How does a protein take hold of a surface where small hydrophobic patches lie among charged side chains and exposed backbone? That is the problem posed by this site on TerB, a tellurite resistance protein from Xaviernesmea. The site is made of helices and loops, and any polar group that a binder covers there gives up water and needs something in return.

The target sequence is: MPTSASPQDALVYVMVMVAAADAVMADPELRRIGHIVRSLPVFDDFTDHRLVRAARDCATLLAGPEGLDITLEVVREALPTRLHETAYALGAELAAADGRLRLEEMRLLDMLRERLGLDRLVCAALDRAAIARSRRAPSQTT

Our binder is a nanobody, and it starts as: QVQLVETGGGLVQPGGSLRLSCTASGFLSKYRLATWYRQAPGKQRELVAVILLRKNATNYTDSVRGRFTISRDNTKNMVYLQMNSLKPEDTAVYYCNVSGQPSWGQGTQVTVSS

Residues are numbered sequentially along each chain, without an antibody numbering scheme. All the structures and outcomes here are computed predictions, and none has been checked by experiment.

At the start, the binder's CDR2 lays V50, L52 and A57 around the target's I70, while its K55 forms salt bridges with the target's E66 and D69. L33 in CDR1 rests on the target's V74, and L47 in the framework on the target's L61.

The first variant combines L52R and S99N. The binder's L52 lies against the target's D69, I70 and E73, while S99, in CDR3, only grazes the target's E77. The modelled interface deteriorates, and the starting design remains the running best. No reliable binding pose emerges. Arginine looks attractive beside two carboxylates, but it may cover I70 less well than leucine does, although we cannot separate the two substitutions.

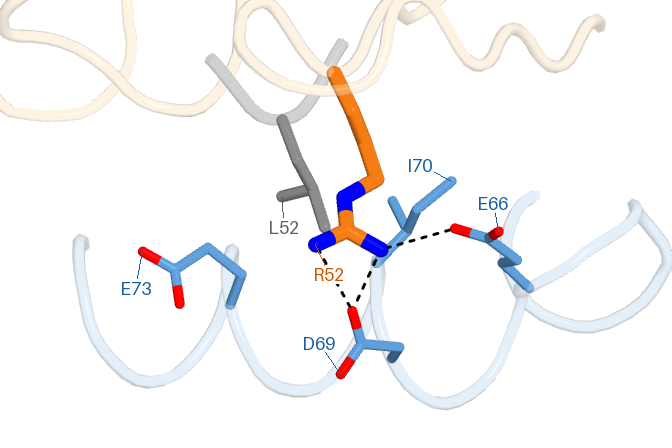
L52R near the target's E66, D69, I70 and E73, with the old side chain gray, the new one orange and target residues blue. Each close-up shows one of several predicted models, with close polar atoms joined by dashes; only those that persist from model to model count as bonds in the text.

Next comes N59S, in CDR2, where the asparagine hydrogen-bonds to the backbone of the target's T60 and L61. This substitution is computed to be favorable, and the variant becomes the running best. Serine bonds to the backbone of the target's L61 and A63 and sits against L61. The binder's L47 gains contact with the target's T60, while its R32 and Y37 lose their packing with the target's R76 and S4. A shorter side chain plausibly lets the two surfaces settle closer here.

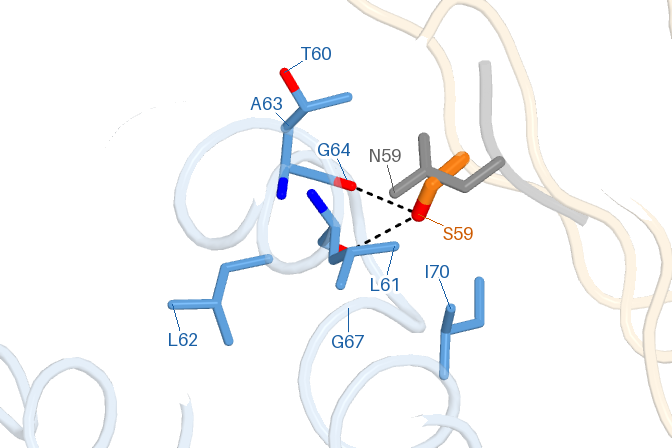
N59S beside the target's T60 to G64, G67 and I70.

Now take S59N with Q101N. The binder's S59 holds the backbone we just met, and Q101, in CDR3, brushes the target's S4. The modelled interface deteriorates sharply. The binder can no longer be placed with confidence, so there are no new contacts to read. Giving up the serine probably contributes, but the share of Q101N is unknown.

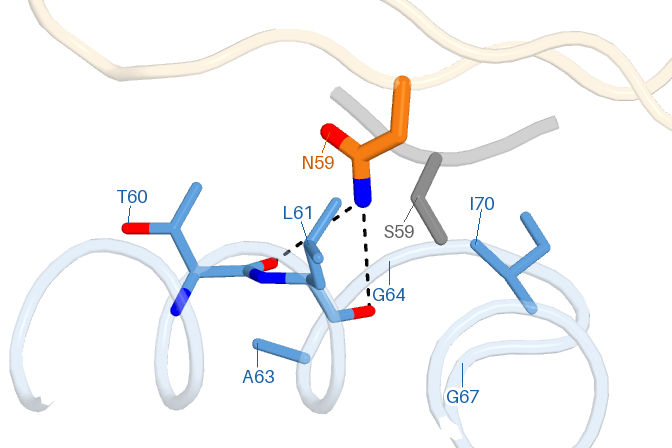
S59N with the target's T60, L61, A63, G64, G67 and I70.

L52Y and A57R both alter CDR2, where L52 touches the target's D69, I70 and E73, and A57 its E66 and I70. The pair is computed to be strongly unfavorable. Again there is no trustworthy pose. Two larger side chains may simply crowd the surface around the target's I70.

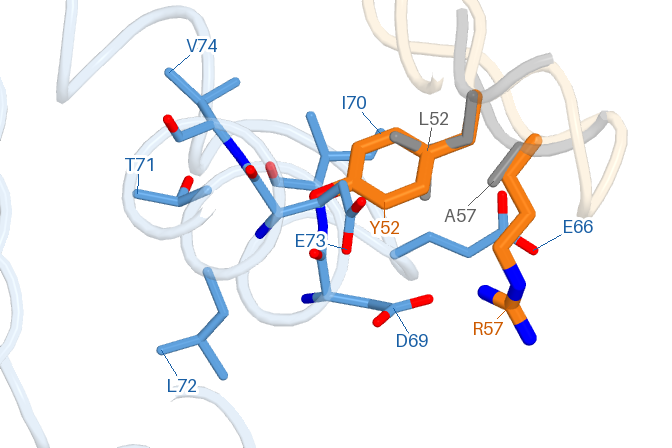
L52Y and A57R laid onto the earlier design's pose, with the target's E66 and D69 to V74.

Consider L28I with G100N. L28, in CDR1, has no lasting contact with the target, and G100, in CDR3, uses its backbone to hydrogen-bond to the target's S4. Here the modelled interface improves greatly, and both substitutions join N59S in the running best. I28 still makes no stable contact. N100 rests on the target's A5 and bonds to its backbone, and the binder's W104 gains a hydrogen bond to the target's S4. The contacts suggest that asparagine helps secure the target's N-terminal segment, though an indirect contribution from I28 remains possible.

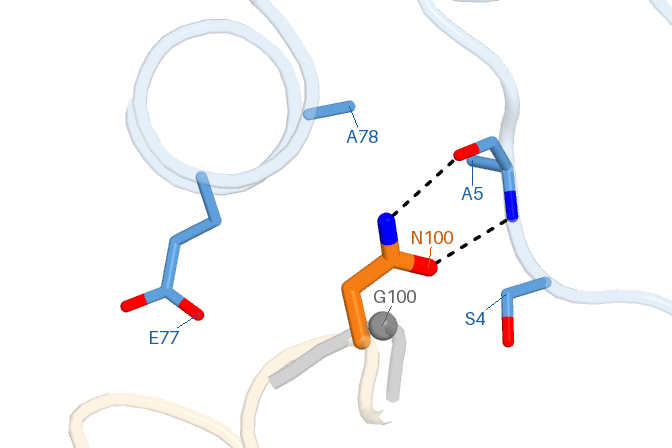
G100N among the target's S4, A5, E77 and A78.

The next variant carries T58S and N100G. The binder's T58 skims the target's A63 and I70, and N100 holds the target's A5. The result is a large deterioration of the modelled interface. S58 only grazes the target's I70, and G100 finds no steady partner. Farther off, the binder's L47 and Y95 lose their packing with the target's D57 and P2. Removing the side chain at 100 is the likelier cause, but T58S comes with it.

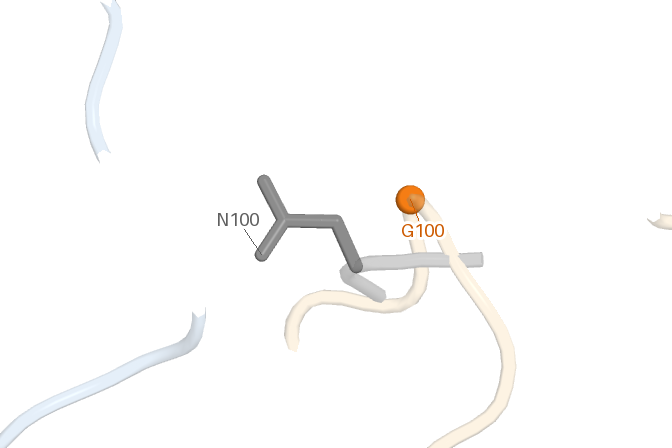
N100G, with the old binder laid onto the new pose and no target residue near enough to draw.

What about S59N alone? The serine, remember, bonds to the backbone of the target's L61 and A63. This change is computed to be highly unfavorable. Yet asparagine bonds to the backbone of the target's T60, L61 and A63, and lies against A63. What goes missing is its packing with the target's L61, along with the contact between the binder's L47 and the target's D57. We can infer that a close fit matters more here than an added hydrogen bond.

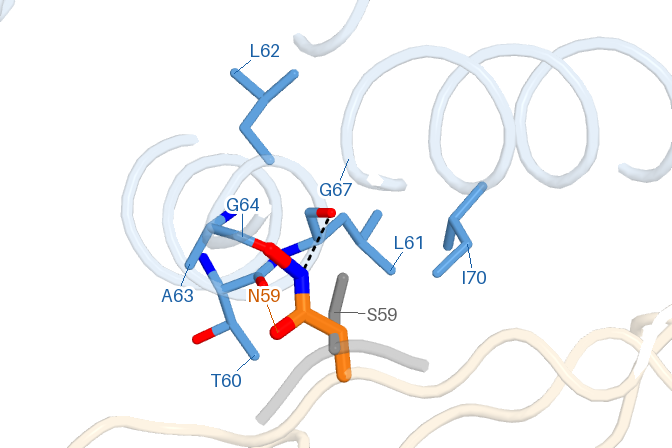
S59N alongside the target's T60 to G64, G67 and I70.

T58V and S99N change two binder residues at the margin, the first lightly touching the target's A63 and I70, the second its E77. The modelled interface is essentially unchanged, so the running best stands. V58 makes only glancing contact with the target's A63, E66 and I70, and N99 settles against the target's E77 to no evident benefit.

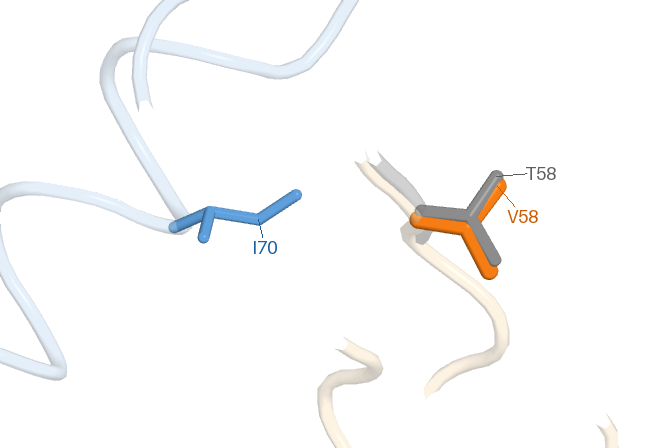
T58V next to the target's I70.

Then we have T58V by itself, replacing the threonine that skims the target's A63 and I70. It is computed to be neutral. Valine, which has much the same shape, keeps the same faint contacts, so the threonine hydroxyl seems dispensable. By comparison, S99N appears to have done little in the previous variant.

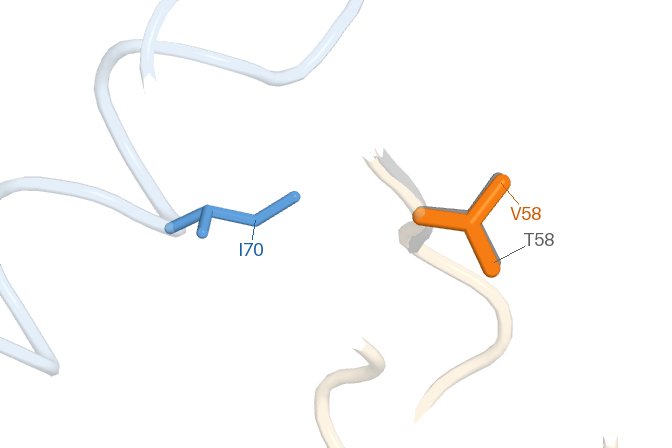
The single substitution T58V, with the target's I70.

N100R replaces the asparagine that rests on the target's A5 and bonds to its backbone. The modelled interface deteriorates markedly. Arginine lies against the target's A5 and A78 without that hydrogen bond, and the binder's Q101 and W104 both lose their bonds to the target's S4. The long, charged side chain probably unsettles the hold on the N-terminal segment.

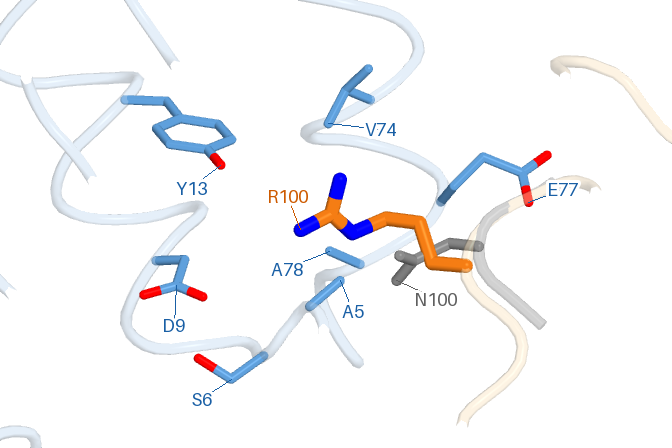
N100R amid the target's A5, S6, D9, Y13, V74, E77 and A78.

N100M replaces the same asparagine, with the same hold on the target's A5. This time the modelled interface holds about level, and the running best keeps asparagine. Methionine lies against the target's V74, E77 and A78. The binder's Q101 loses its bond to the target's S4, but W104 keeps its own, and the backbone of the binder's L47 gains one to the target's D57. Packing on the helix apparently makes up for the lost polar contacts.

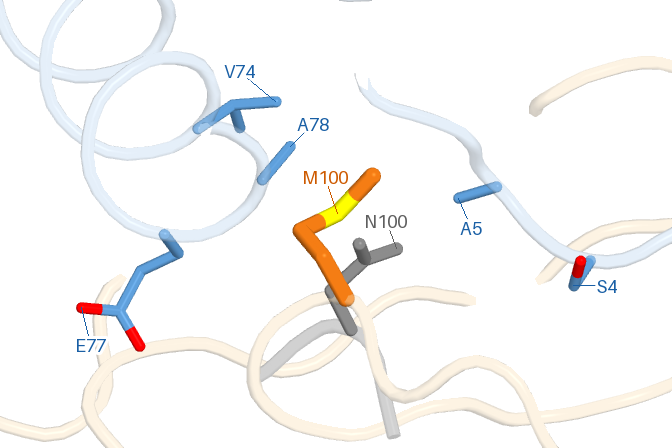
N100M with the target's S4, A5, V74, E77 and A78.

S99T adds a methyl group to a residue that only grazes the target's E77. It is computed to be very unfavorable. Threonine touches E77 just as lightly, so the local contacts do not explain the result, but the binder's W104 loses its hydrogen bond to the target's S4. Since asparagine is tolerated here, branching next to the backbone may be what disturbs CDR3.

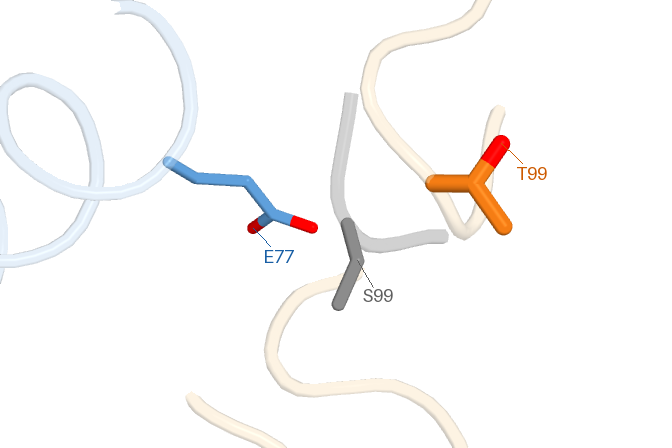
S99T beside the target's E77.

Now pair S99N with Q101N. In the running best, S99 brushes the target's E77, and the backbone of Q101 bonds to the target's S4. The modelled interface neither improves nor deteriorates appreciably, and neither substitution is kept. N99 rests on E77, and N101 preserves the bond to S4, which makes sense for a bond made by the main chain.

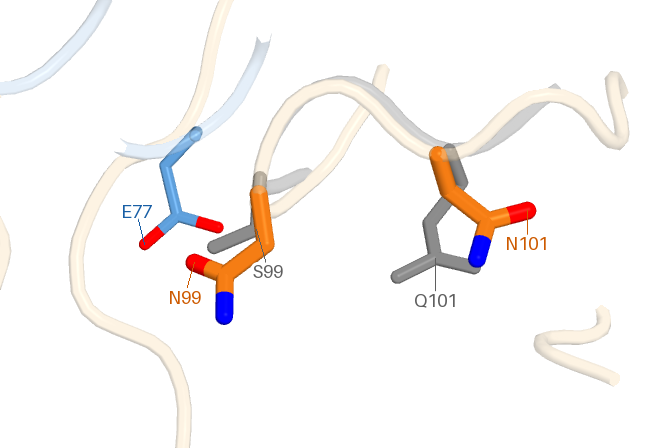
Q101N and S99N, with the target's E77.

S59N and Q101N return together, now on the current running best, where S59 bonds to the backbone of the target's L61 and A63, and Q101 bonds to its S4. The modelled interface deteriorates severely. N59 keeps only the bond to L61, N101 hardly reaches S4, and the binder's L47 comes away from the target's D57. S59N is costly alone, while Q101N is tolerated beside S99N, so suspicion falls mainly on position 59.

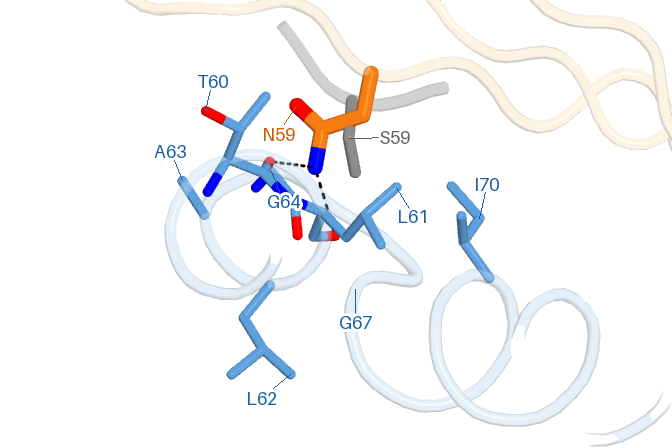
S59N facing the target's T60 to G64, G67 and I70.

P102G changes a CDR3 proline that is in slight contact with the target's S4. The substitution is computed to be unfavorable. Glycine makes no lasting contact, and although the binder's N100 now touches the target's S4, W104 loses its hydrogen bond there. Proline restricts the backbone, so its value may lie in keeping the loop in shape.

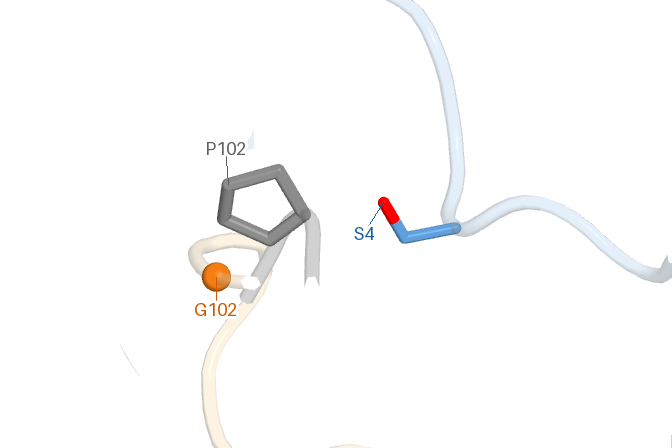
P102G near the target's S4.

Another variant joins S59G to P102Y, replacing the serine bonded to the target's L61 and A63 and the proline that skims its S4. The modelled interface deteriorates substantially. G59 only grazes the target's L61 and I70, and Y102 its S4 and P80. The whole pose shifts: the binder's E46 forms a salt bridge with the target's R53, while the binder's Q44 lets go of the target's H49. Losing the hydroxyl, replacing the proline, or both could be responsible.

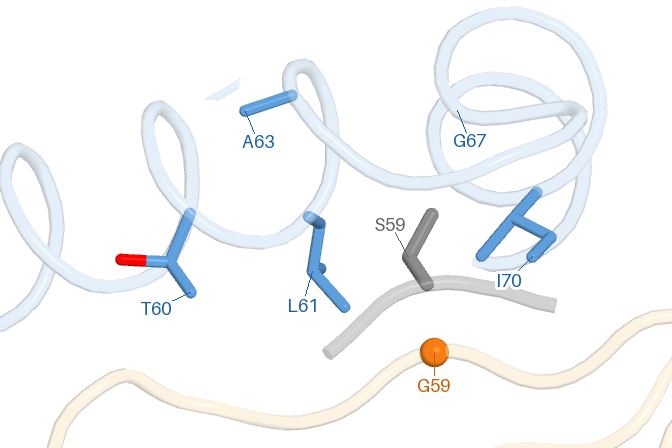
S59G with the target's T60, L61, A63, G67 and I70.

The best design overall therefore carries L28I, N59S and G100N. Its modelled interface is greatly improved over the start and is predicted with confidence.

Its sequence is: QVQLVETGGGLVQPGGSLRLSCTASGFISKYRLATWYRQAPGKQRELVAVILLRKNATSYTDSVRGRFTISRDNTKNMVYLQMNSLKPEDTAVYYCNVSNQPSWGQGTQVTVSS

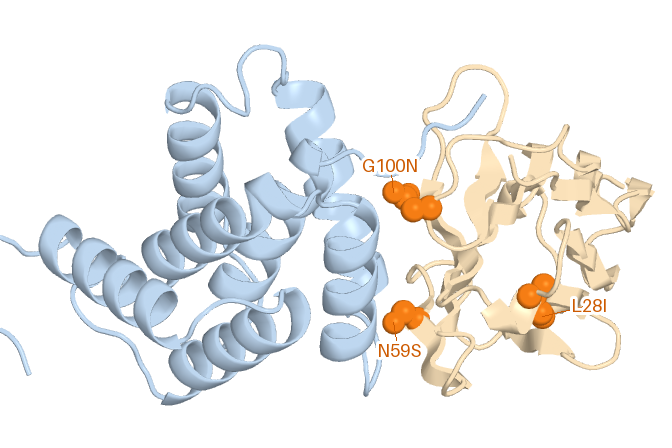
The whole final complex, with the target pale blue, the binder pale orange and the side chains that differ from the start as orange spheres.

So what does this target want from a binder? The predictions favor a hydrophobic center of modestly sized side chains, with the binder's L33, L47, V50, L52 and A57 covering the target's L61, I70 and V74. Around it, the binder's R32, R45 and K55 pair with the target's E73, D57 and D69. At binder position 59, they favor serine, which is small but still able to bond to the target's backbone. At 100, they favor an uncharged side chain with something to hold, either asparagine on the target's A5 or methionine on the neighboring helix. The binder's W104 is best left bonded to the target's S4, a contact that several unfavorable variants lose.

The predictions tolerate valine at binder position 58 and asparagine at 99, and they argue against asparagine at 59, threonine at 99, arginine at 100 and glycine at 102. With less certainty, because these changes came in pairs, they also disfavor larger side chains at 52 and 57, glycine at 59 or 100, and tyrosine at 102.